# Shaping a nanobody for a bacterial STAS domain protein

Target, a bacterial STAS domain-containing protein: MADFDLKVTENDGVILVTTNGYLNNYGGEQVASLCLQKISEGKRKFLLNLANTDMVNSIGVSILIEVIEELQGTSGTIAFCNLAPIVEKTFNIMGISKYAKIYANEEEAMAGLA

Starting nanobody: EVKLVESGGGLVQPGGSLRLSCAASGSISSILLIGWYRQTPGKQRDLVADIARSGYIIYGDSVKGRFTISRDNTKNTVYLQMNSLKPEDTAVYYCYGFVSDRGSYWGQGTQVTVSS

This is the structural model for those sequences.
Amino acid sequence: MADFDLKVTENDGVILVTTNGYLNNYGGEQVASLCLQKISEGKRKFLLNLANTDMVNSIGVSILIEVIEELQGTSGTIAFCNLAPIVEKTFNIMGISKYAKIYANEEEAMAGLA
Amino acid sequence: EVKLVESGGGLVQPGGSLRLSCAASGSISSILLIGWYRQTPGKQRDLVADIARSGYIIYGDSVKGRFTISRDNTKNTVYLQMNSLKPEDTAVYYCYGFVSDRGSYWGQGTQVTVSS
Repeated sequence: MADFDLKVTENDGVILVTTNGYLNNYGGEQVASLCLQKISEGKRKFLLNLANTDMVNSIGVSILIEVIEELQGTSGTIAFCNLAPIVEKTFNIMGISKYAKIYANEEEAMAGLA
Repeated sequence: EVKLVESGGGLVQPGGSLRLSCAASGSISSILLIGWYRQTPGKQRDLVADIARSGYIIYGDSVKGRFTISRDNTKNTVYLQMNSLKPEDTAVYYCYGFVSDRGSYWGQGTQVTVSS
């Protein structure tokens, strides 16, 4: 039923969102609500760590693209890390890399967002 | 196009209750998230509550347990029940919608004042 959750921390001016579970429409909406909340607070740098998300669908990814576009409108930035191979393939097919950098791990992503 | 219209604001004593309504019209099937933010002078807008098309709800930390968001899909209206109101809840409350392919939409705002 509720097989998606997320955790949010802030490190060095970057909002780190760590997801757990299936990033479908339900997961995508949770990420969107959180990110939009942080954007309203003036936050502009986001990192999504997908280490514990081994499945996404096109609806969930489409919602992520909507959030990325909203963030770009504020001159903000978003990156992703720890993508499973199937998730990375889906992101590439759907064009996420046009909007956001994908890093191997959180350490590299944080360095790139600095 | 989406249009959001708030109502229900006003003056209330500490400990009191108010119910806000937000009527949505236009391309409402495109709304992914709808809810409320609030703003006090000199500060950024803070999330009060929102509800996703799927029914997922998130609350701001300062209102959890006191405020309840609900939705009537037959009237395309979202409600915010505000109980146990405190002076720090005084703010302009804005209806907010996140609309597919269009981004963020804001209502005109309604003033809520909690004062003796």

The site is a helical surface formed by target residues between Asn25 and Glu41 and between Ile63 and Glu70. It mixes nonpolar side chains (Ala32, Leu36, Val67) with polar and acidic ones (Ser33, Glu29, Glu66, Glu70).

Residues are numbered sequentially along each chain, without an antibody numbering scheme. Each mutant is compared with its parent, the best design so far. All structures and outcomes are computed, so they are plausible estimates rather than measurements.

## 1. Phenylalanine 98 to aspartate

Problem: Phe98, in the binder's CDR3 loop, rests against target Leu36, Glu66, Val67 and Glu70. What does aspartate do here?

Solution: Predicted binding is greatly reduced, and no reliable pose emerges. A short, charged side chain probably sacrifices nonpolar packing while repelling the glutamates.

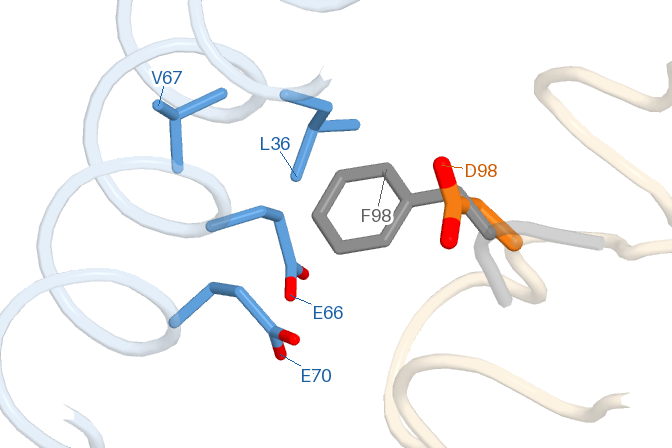
Phenylalanine 98 (gray) to aspartate (orange), overlaid on the parent's pose, with target Leu36, Glu66, Val67 and Glu70 in blue. These views use one predicted model apiece and draw its polar contacts as dashes; the text counts only contacts that most of the models share.

## 2. Serine 104 to tryptophan

Problem: Ser104 in CDR3 hydrogen-bonds to target Glu70. How does tryptophan compare?

Solution: The mutant is a poorer predicted binder, and its placement is uncertain. Losing the hydroxyl, adding bulk, or both may be responsible.

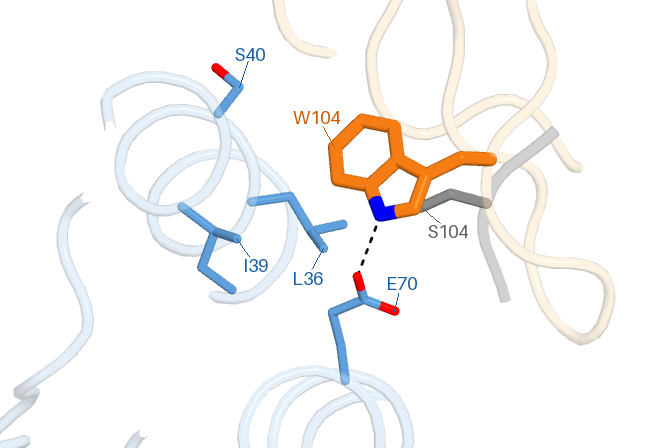
Serine 104 to tryptophan, with target Leu36, Ile39, Ser40 and Glu70.

## 3. Leucine 32 to isoleucine

Problem: Leu32 in CDR1 only grazes target Glu66. Does its isomer behave differently?

Solution: Predicted binding is improved, and this mutant becomes the parent. Ile32 packs against Glu66, perhaps because branching nearer the backbone fits better, although binder Gln44 loses a hydrogen bond to the backbone of target Gly42.

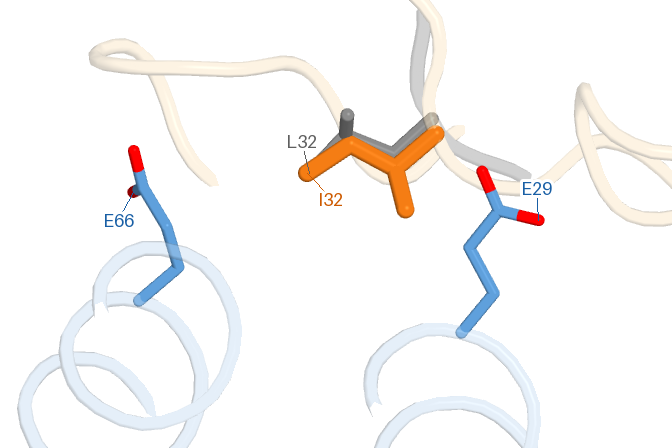
Leucine 32 to isoleucine, with target Glu29 and Glu66.

## 4. Aspartate 101 to glycine

Problem: Asp101 in CDR3 hydrogen-bonds through its backbone to target Glu66, with the two side chains close together. What happens with glycine?

Solution: The modelled interaction gets stronger, and the mutation is kept. Gly101 preserves the backbone bond, so the gain likely comes from removing repulsion between negative charges.

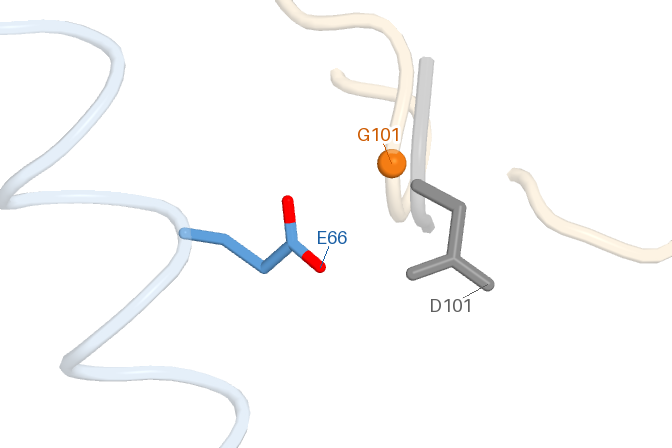
Aspartate 101 to glycine, with target Glu66.

## 5. Leucine 33 to phenylalanine

Problem: Leu33 in CDR1 sits against target Ala32 and Ser33. How does an aromatic ring fare?

Solution: This is a far poorer predicted binder. Phe33 also reaches target Leu36, but binder Tyr96 loses its contact there, and binder Ser54 loses its backbone hydrogen bond to target Glu29. The ring may push the surfaces out of alignment.

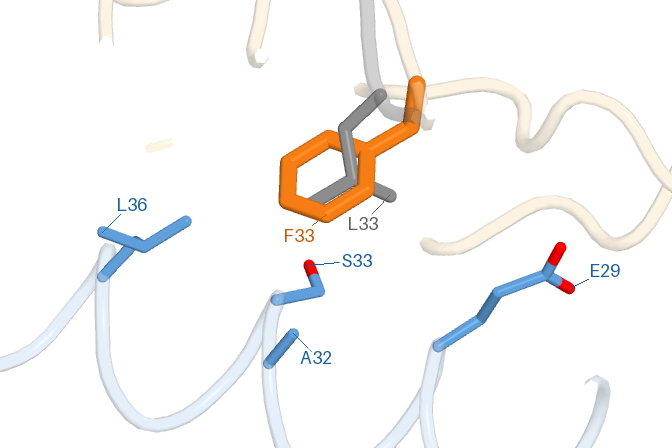
Leucine 33 to phenylalanine, with target Glu29, Ala32, Ser33 and Leu36.

## 6. Leucine 33 to tryptophan

Problem: What if tryptophan takes binder Leu33's place against target Ala32 and Ser33?

Solution: The mutation is expected to reduce affinity sharply. No dependable pose is found, plausibly because the double ring needs too much room beside the helix.

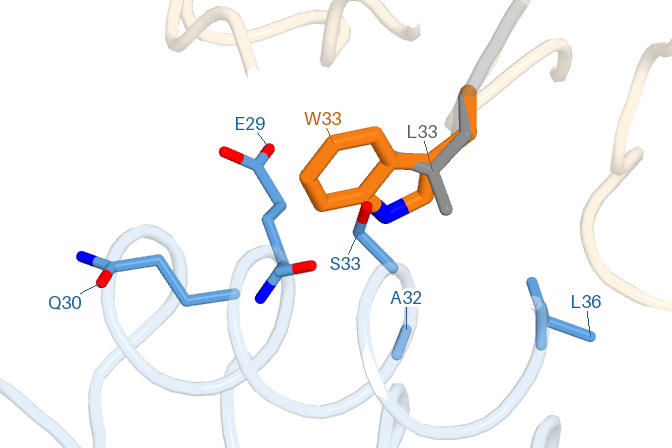
Leucine 33 to tryptophan, overlaid on the parent's pose, with target Ala32, Ser33 and their neighbours.

## 7. Serine 54 to arginine

Problem: Ser54 in CDR2 hydrogen-bonds to target Glu29 through both backbone and side chain. What does arginine bring?

Solution: The modelled interaction gets much weaker, leaving the binding geometry unclear. Despite its complementary charge, arginine probably cannot reproduce serine's short-range grip.

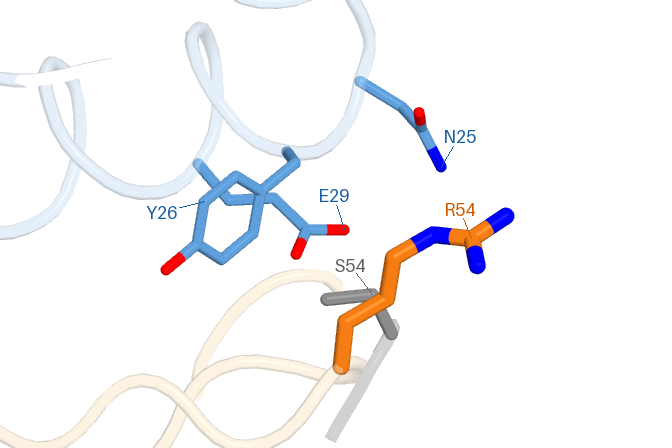
Serine 54 to arginine, with target Asn25, Tyr26 and Glu29.

## 8. Glycine 103 to tyrosine

Problem: Gly103 in CDR3 lightly brushes target Glu70. What follows from placing tyrosine here?

Solution: Predicted binding is reduced. Tyr103 finds no consistent partner, and although binder Arg102 gains contact with target Glu69, binder Ser100 loses its hydrogen bond to target Glu66. Replacing the flexible glycine may reshape the loop.

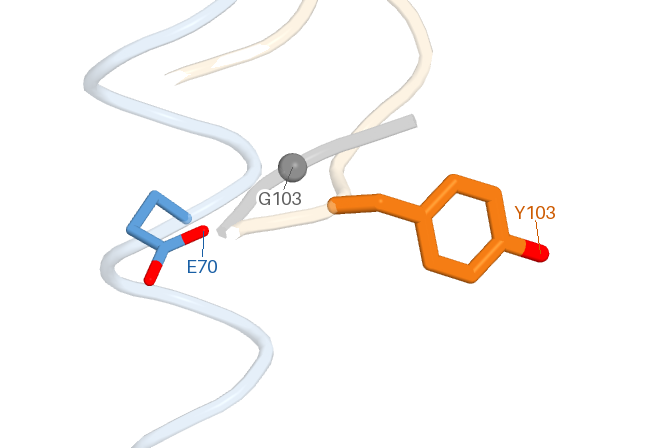
Glycine 103 to tyrosine, with target Glu70.

## 9. Leucine 33 to methionine

Problem: Binder Leu33 meets target Ala32 and Ser33 with a branched side chain. How does unbranched methionine compare?

Solution: It gives a poorer predicted binder, though less severely than the aromatics. Met33 adds contact with target Glu29, while binder Tyr37 loses its packing and hydrogen bond with target Gln37. All three replacements suggest that leucine's compact shape suits this spot.

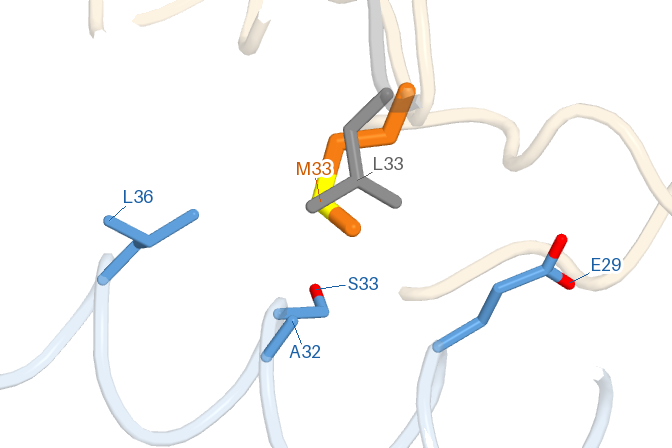
Leucine 33 to methionine, with target Glu29, Ala32, Ser33 and Leu36.

## 10. Valine 99 to isoleucine

Problem: Val99 in CDR3 makes only marginal contact with target Glu66. Does an extra carbon matter?

Solution: The mutation is expected to enhance affinity and is carried forward. Ile99 still scarcely reaches Glu66, so the contacts do not explain the gain.

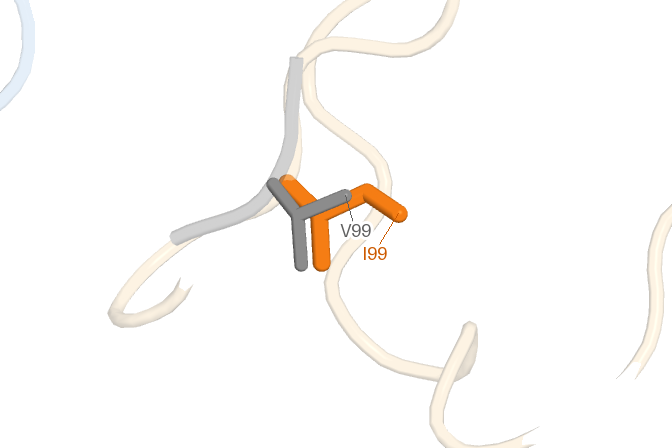
Valine 99 to isoleucine, with no target residue close enough to draw.

## 11. Tyrosine 56 to leucine

Problem: Tyr56 in CDR2 lies against target Tyr26 and Gln30. What happens with leucine?

Solution: The mutant is a better predicted binder and becomes the parent. Leu56 touches only Gln30, while binder Ser104 gains a backbone hydrogen bond to target Glu70. The smaller residue may let the nanobody settle more favorably.

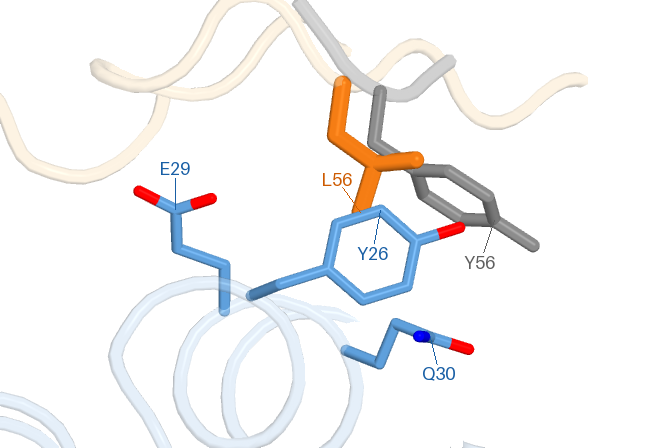
Tyrosine 56 to leucine, with target Tyr26, Glu29 and Gln30.

## 12. Isoleucine 32 to arginine

Problem: Binder Ile32 leans on target Glu66. How does a positive charge fare here?

Solution: Predicted binding is strongly reduced, with no well-defined pose. Shape and nonpolar packing may matter more at this position than charge pairing.

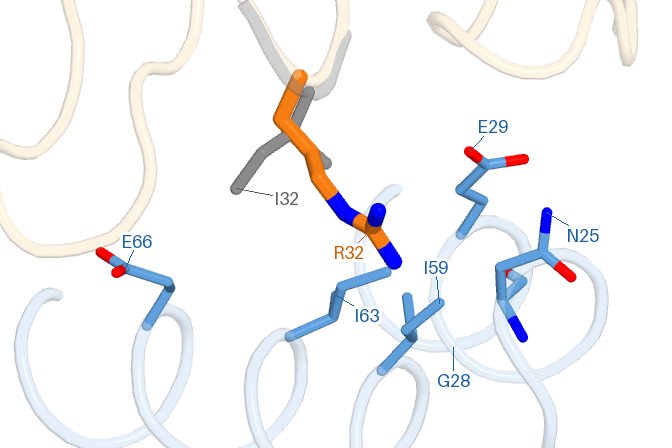
Isoleucine 32 to arginine, overlaid on the parent's pose, with target residues including Glu29, Ile59, Ile63 and Glu66.

## 13. Aspartate 50 to lysine

Problem: Asp50 in CDR2 hydrogen-bonds to target Ser33. What does reversing the charge do?

Solution: The modelled interaction gets far weaker, and the nanobody cannot be placed reliably. Lysine's charged tip cannot accept a hydrogen bond, and its length probably crowds the helix.

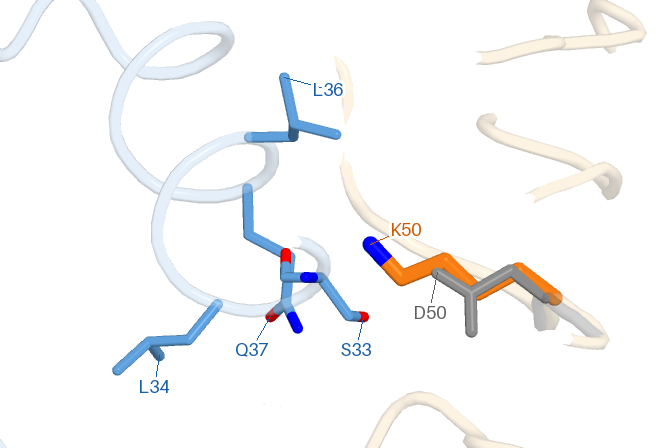
Aspartate 50 to lysine, overlaid on the parent's pose, with target Ser33, Leu34, Leu36 and Gln37.

## 14. Alanine 52 to methionine

Problem: Ala52 in CDR2 touches target Glu29. What is the effect of a longer side chain?

Solution: A much poorer predicted binder results, with an uncertain pose. There may be room for little more than a methyl group.

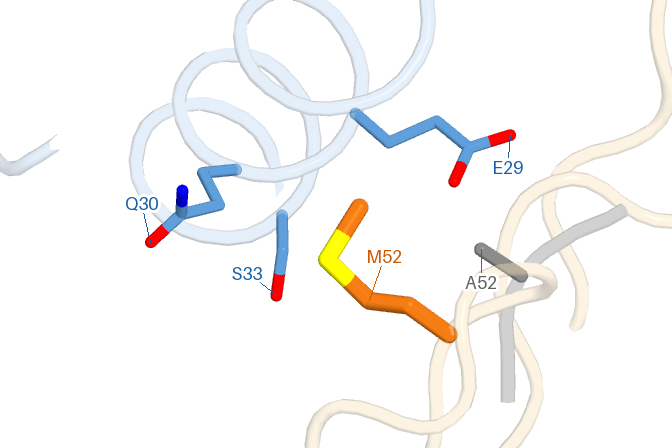
Alanine 52 to methionine, with target Glu29, Gln30 and Ser33.

## 15. Phenylalanine 98 to leucine

Problem: Binder Phe98 now contacts target Ala32, Leu36, Glu66, Val67 and Glu70. How does a smaller nonpolar residue compare?

Solution: The mutation is expected to reduce affinity. Leu98 retains only Leu36 and Glu70, and binder Ser100 loses its hydrogen bond to Glu66. Leucine costs less than aspartate, but apparently cannot cover the patch as the ring does.

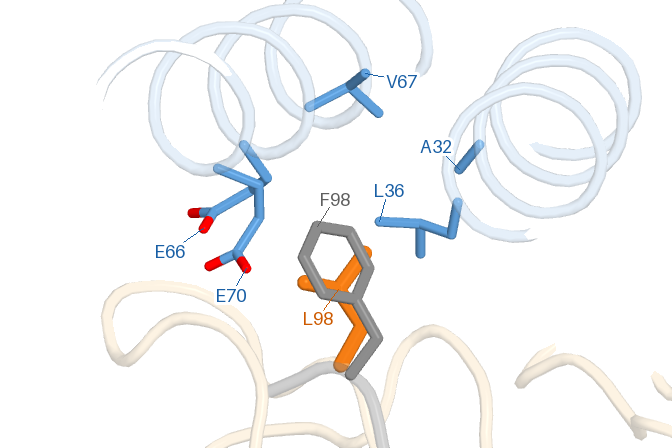
Phenylalanine 98 to leucine, with target Ala32, Leu36, Glu66, Val67 and Glu70.

## 16. Serine 100 to tyrosine

Problem: Ser100 in CDR3 hydrogen-bonds to target Glu66. What happens when the hydroxyl sits on a ring?

Solution: Predicted binding is greatly reduced. Tyr100 packs against target Ser62 and Glu66 without the hydrogen bond, and binder Phe98 loses contact with target Glu70. The ring likely misplaces the hydroxyl and shifts the loop.

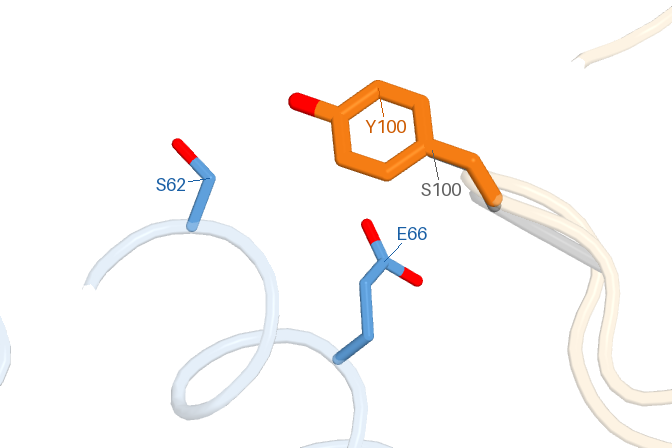
Serine 100 to tyrosine, with target Ser62 and Glu66.

## What this target wants

Mutant 11 is the best design overall and a far better predicted binder than the start. It combines leucine 32 to isoleucine, tyrosine 56 to leucine, valine 99 to isoleucine and aspartate 101 to glycine.

Final nanobody: EVKLVESGGGLVQPGGSLRLSCAASGSISSIILIGWYRQTPGKQRDLVADIARSGLIIYGDSVKGRFTISRDNTKNTVYLQMNSLKPEDTAVYYCYGFISGRGSYWGQGTQVTVSS

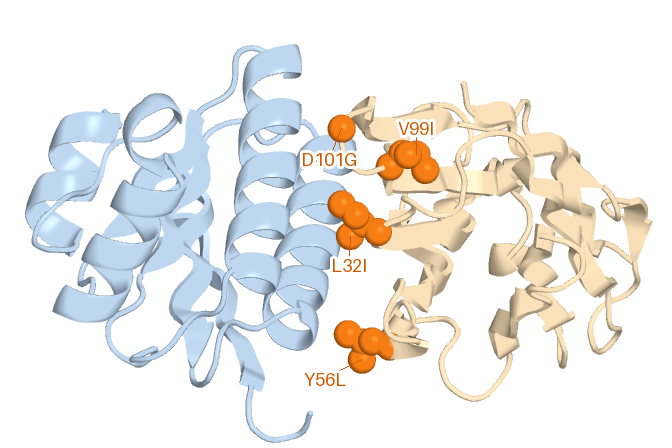
The final complex, with the target pale blue, the binder pale orange and the mutated side chains as orange spheres.

The predictions favor a closely fitted nonpolar core: an aromatic ring at binder position 98 over target Ala32, Leu36 and Val67, with leucine at binder position 33. They also favor isoleucine at binder positions 32 and 99, and leucine at 56.

Around this core, they favor short hydrogen-bonding side chains. Binder Asp50, Ser54, Ser100 and Ser104 pair with target Ser33, Glu29, Glu66 and Glu70, respectively. Small residues suit binder positions 52, 101 and 103. The nanobody's framework also contacts target Gln37, Ser40 and Glu41, but no mutant tests those framework positions.

The predictions disfavor acidic side chains beside target Glu66, bulky replacements for small interface residues, and the long positive side chains tried at binder positions 32, 50 and 54. Even on this acidic surface, they favor close fit and preserved hydrogen bonds over added opposite charge.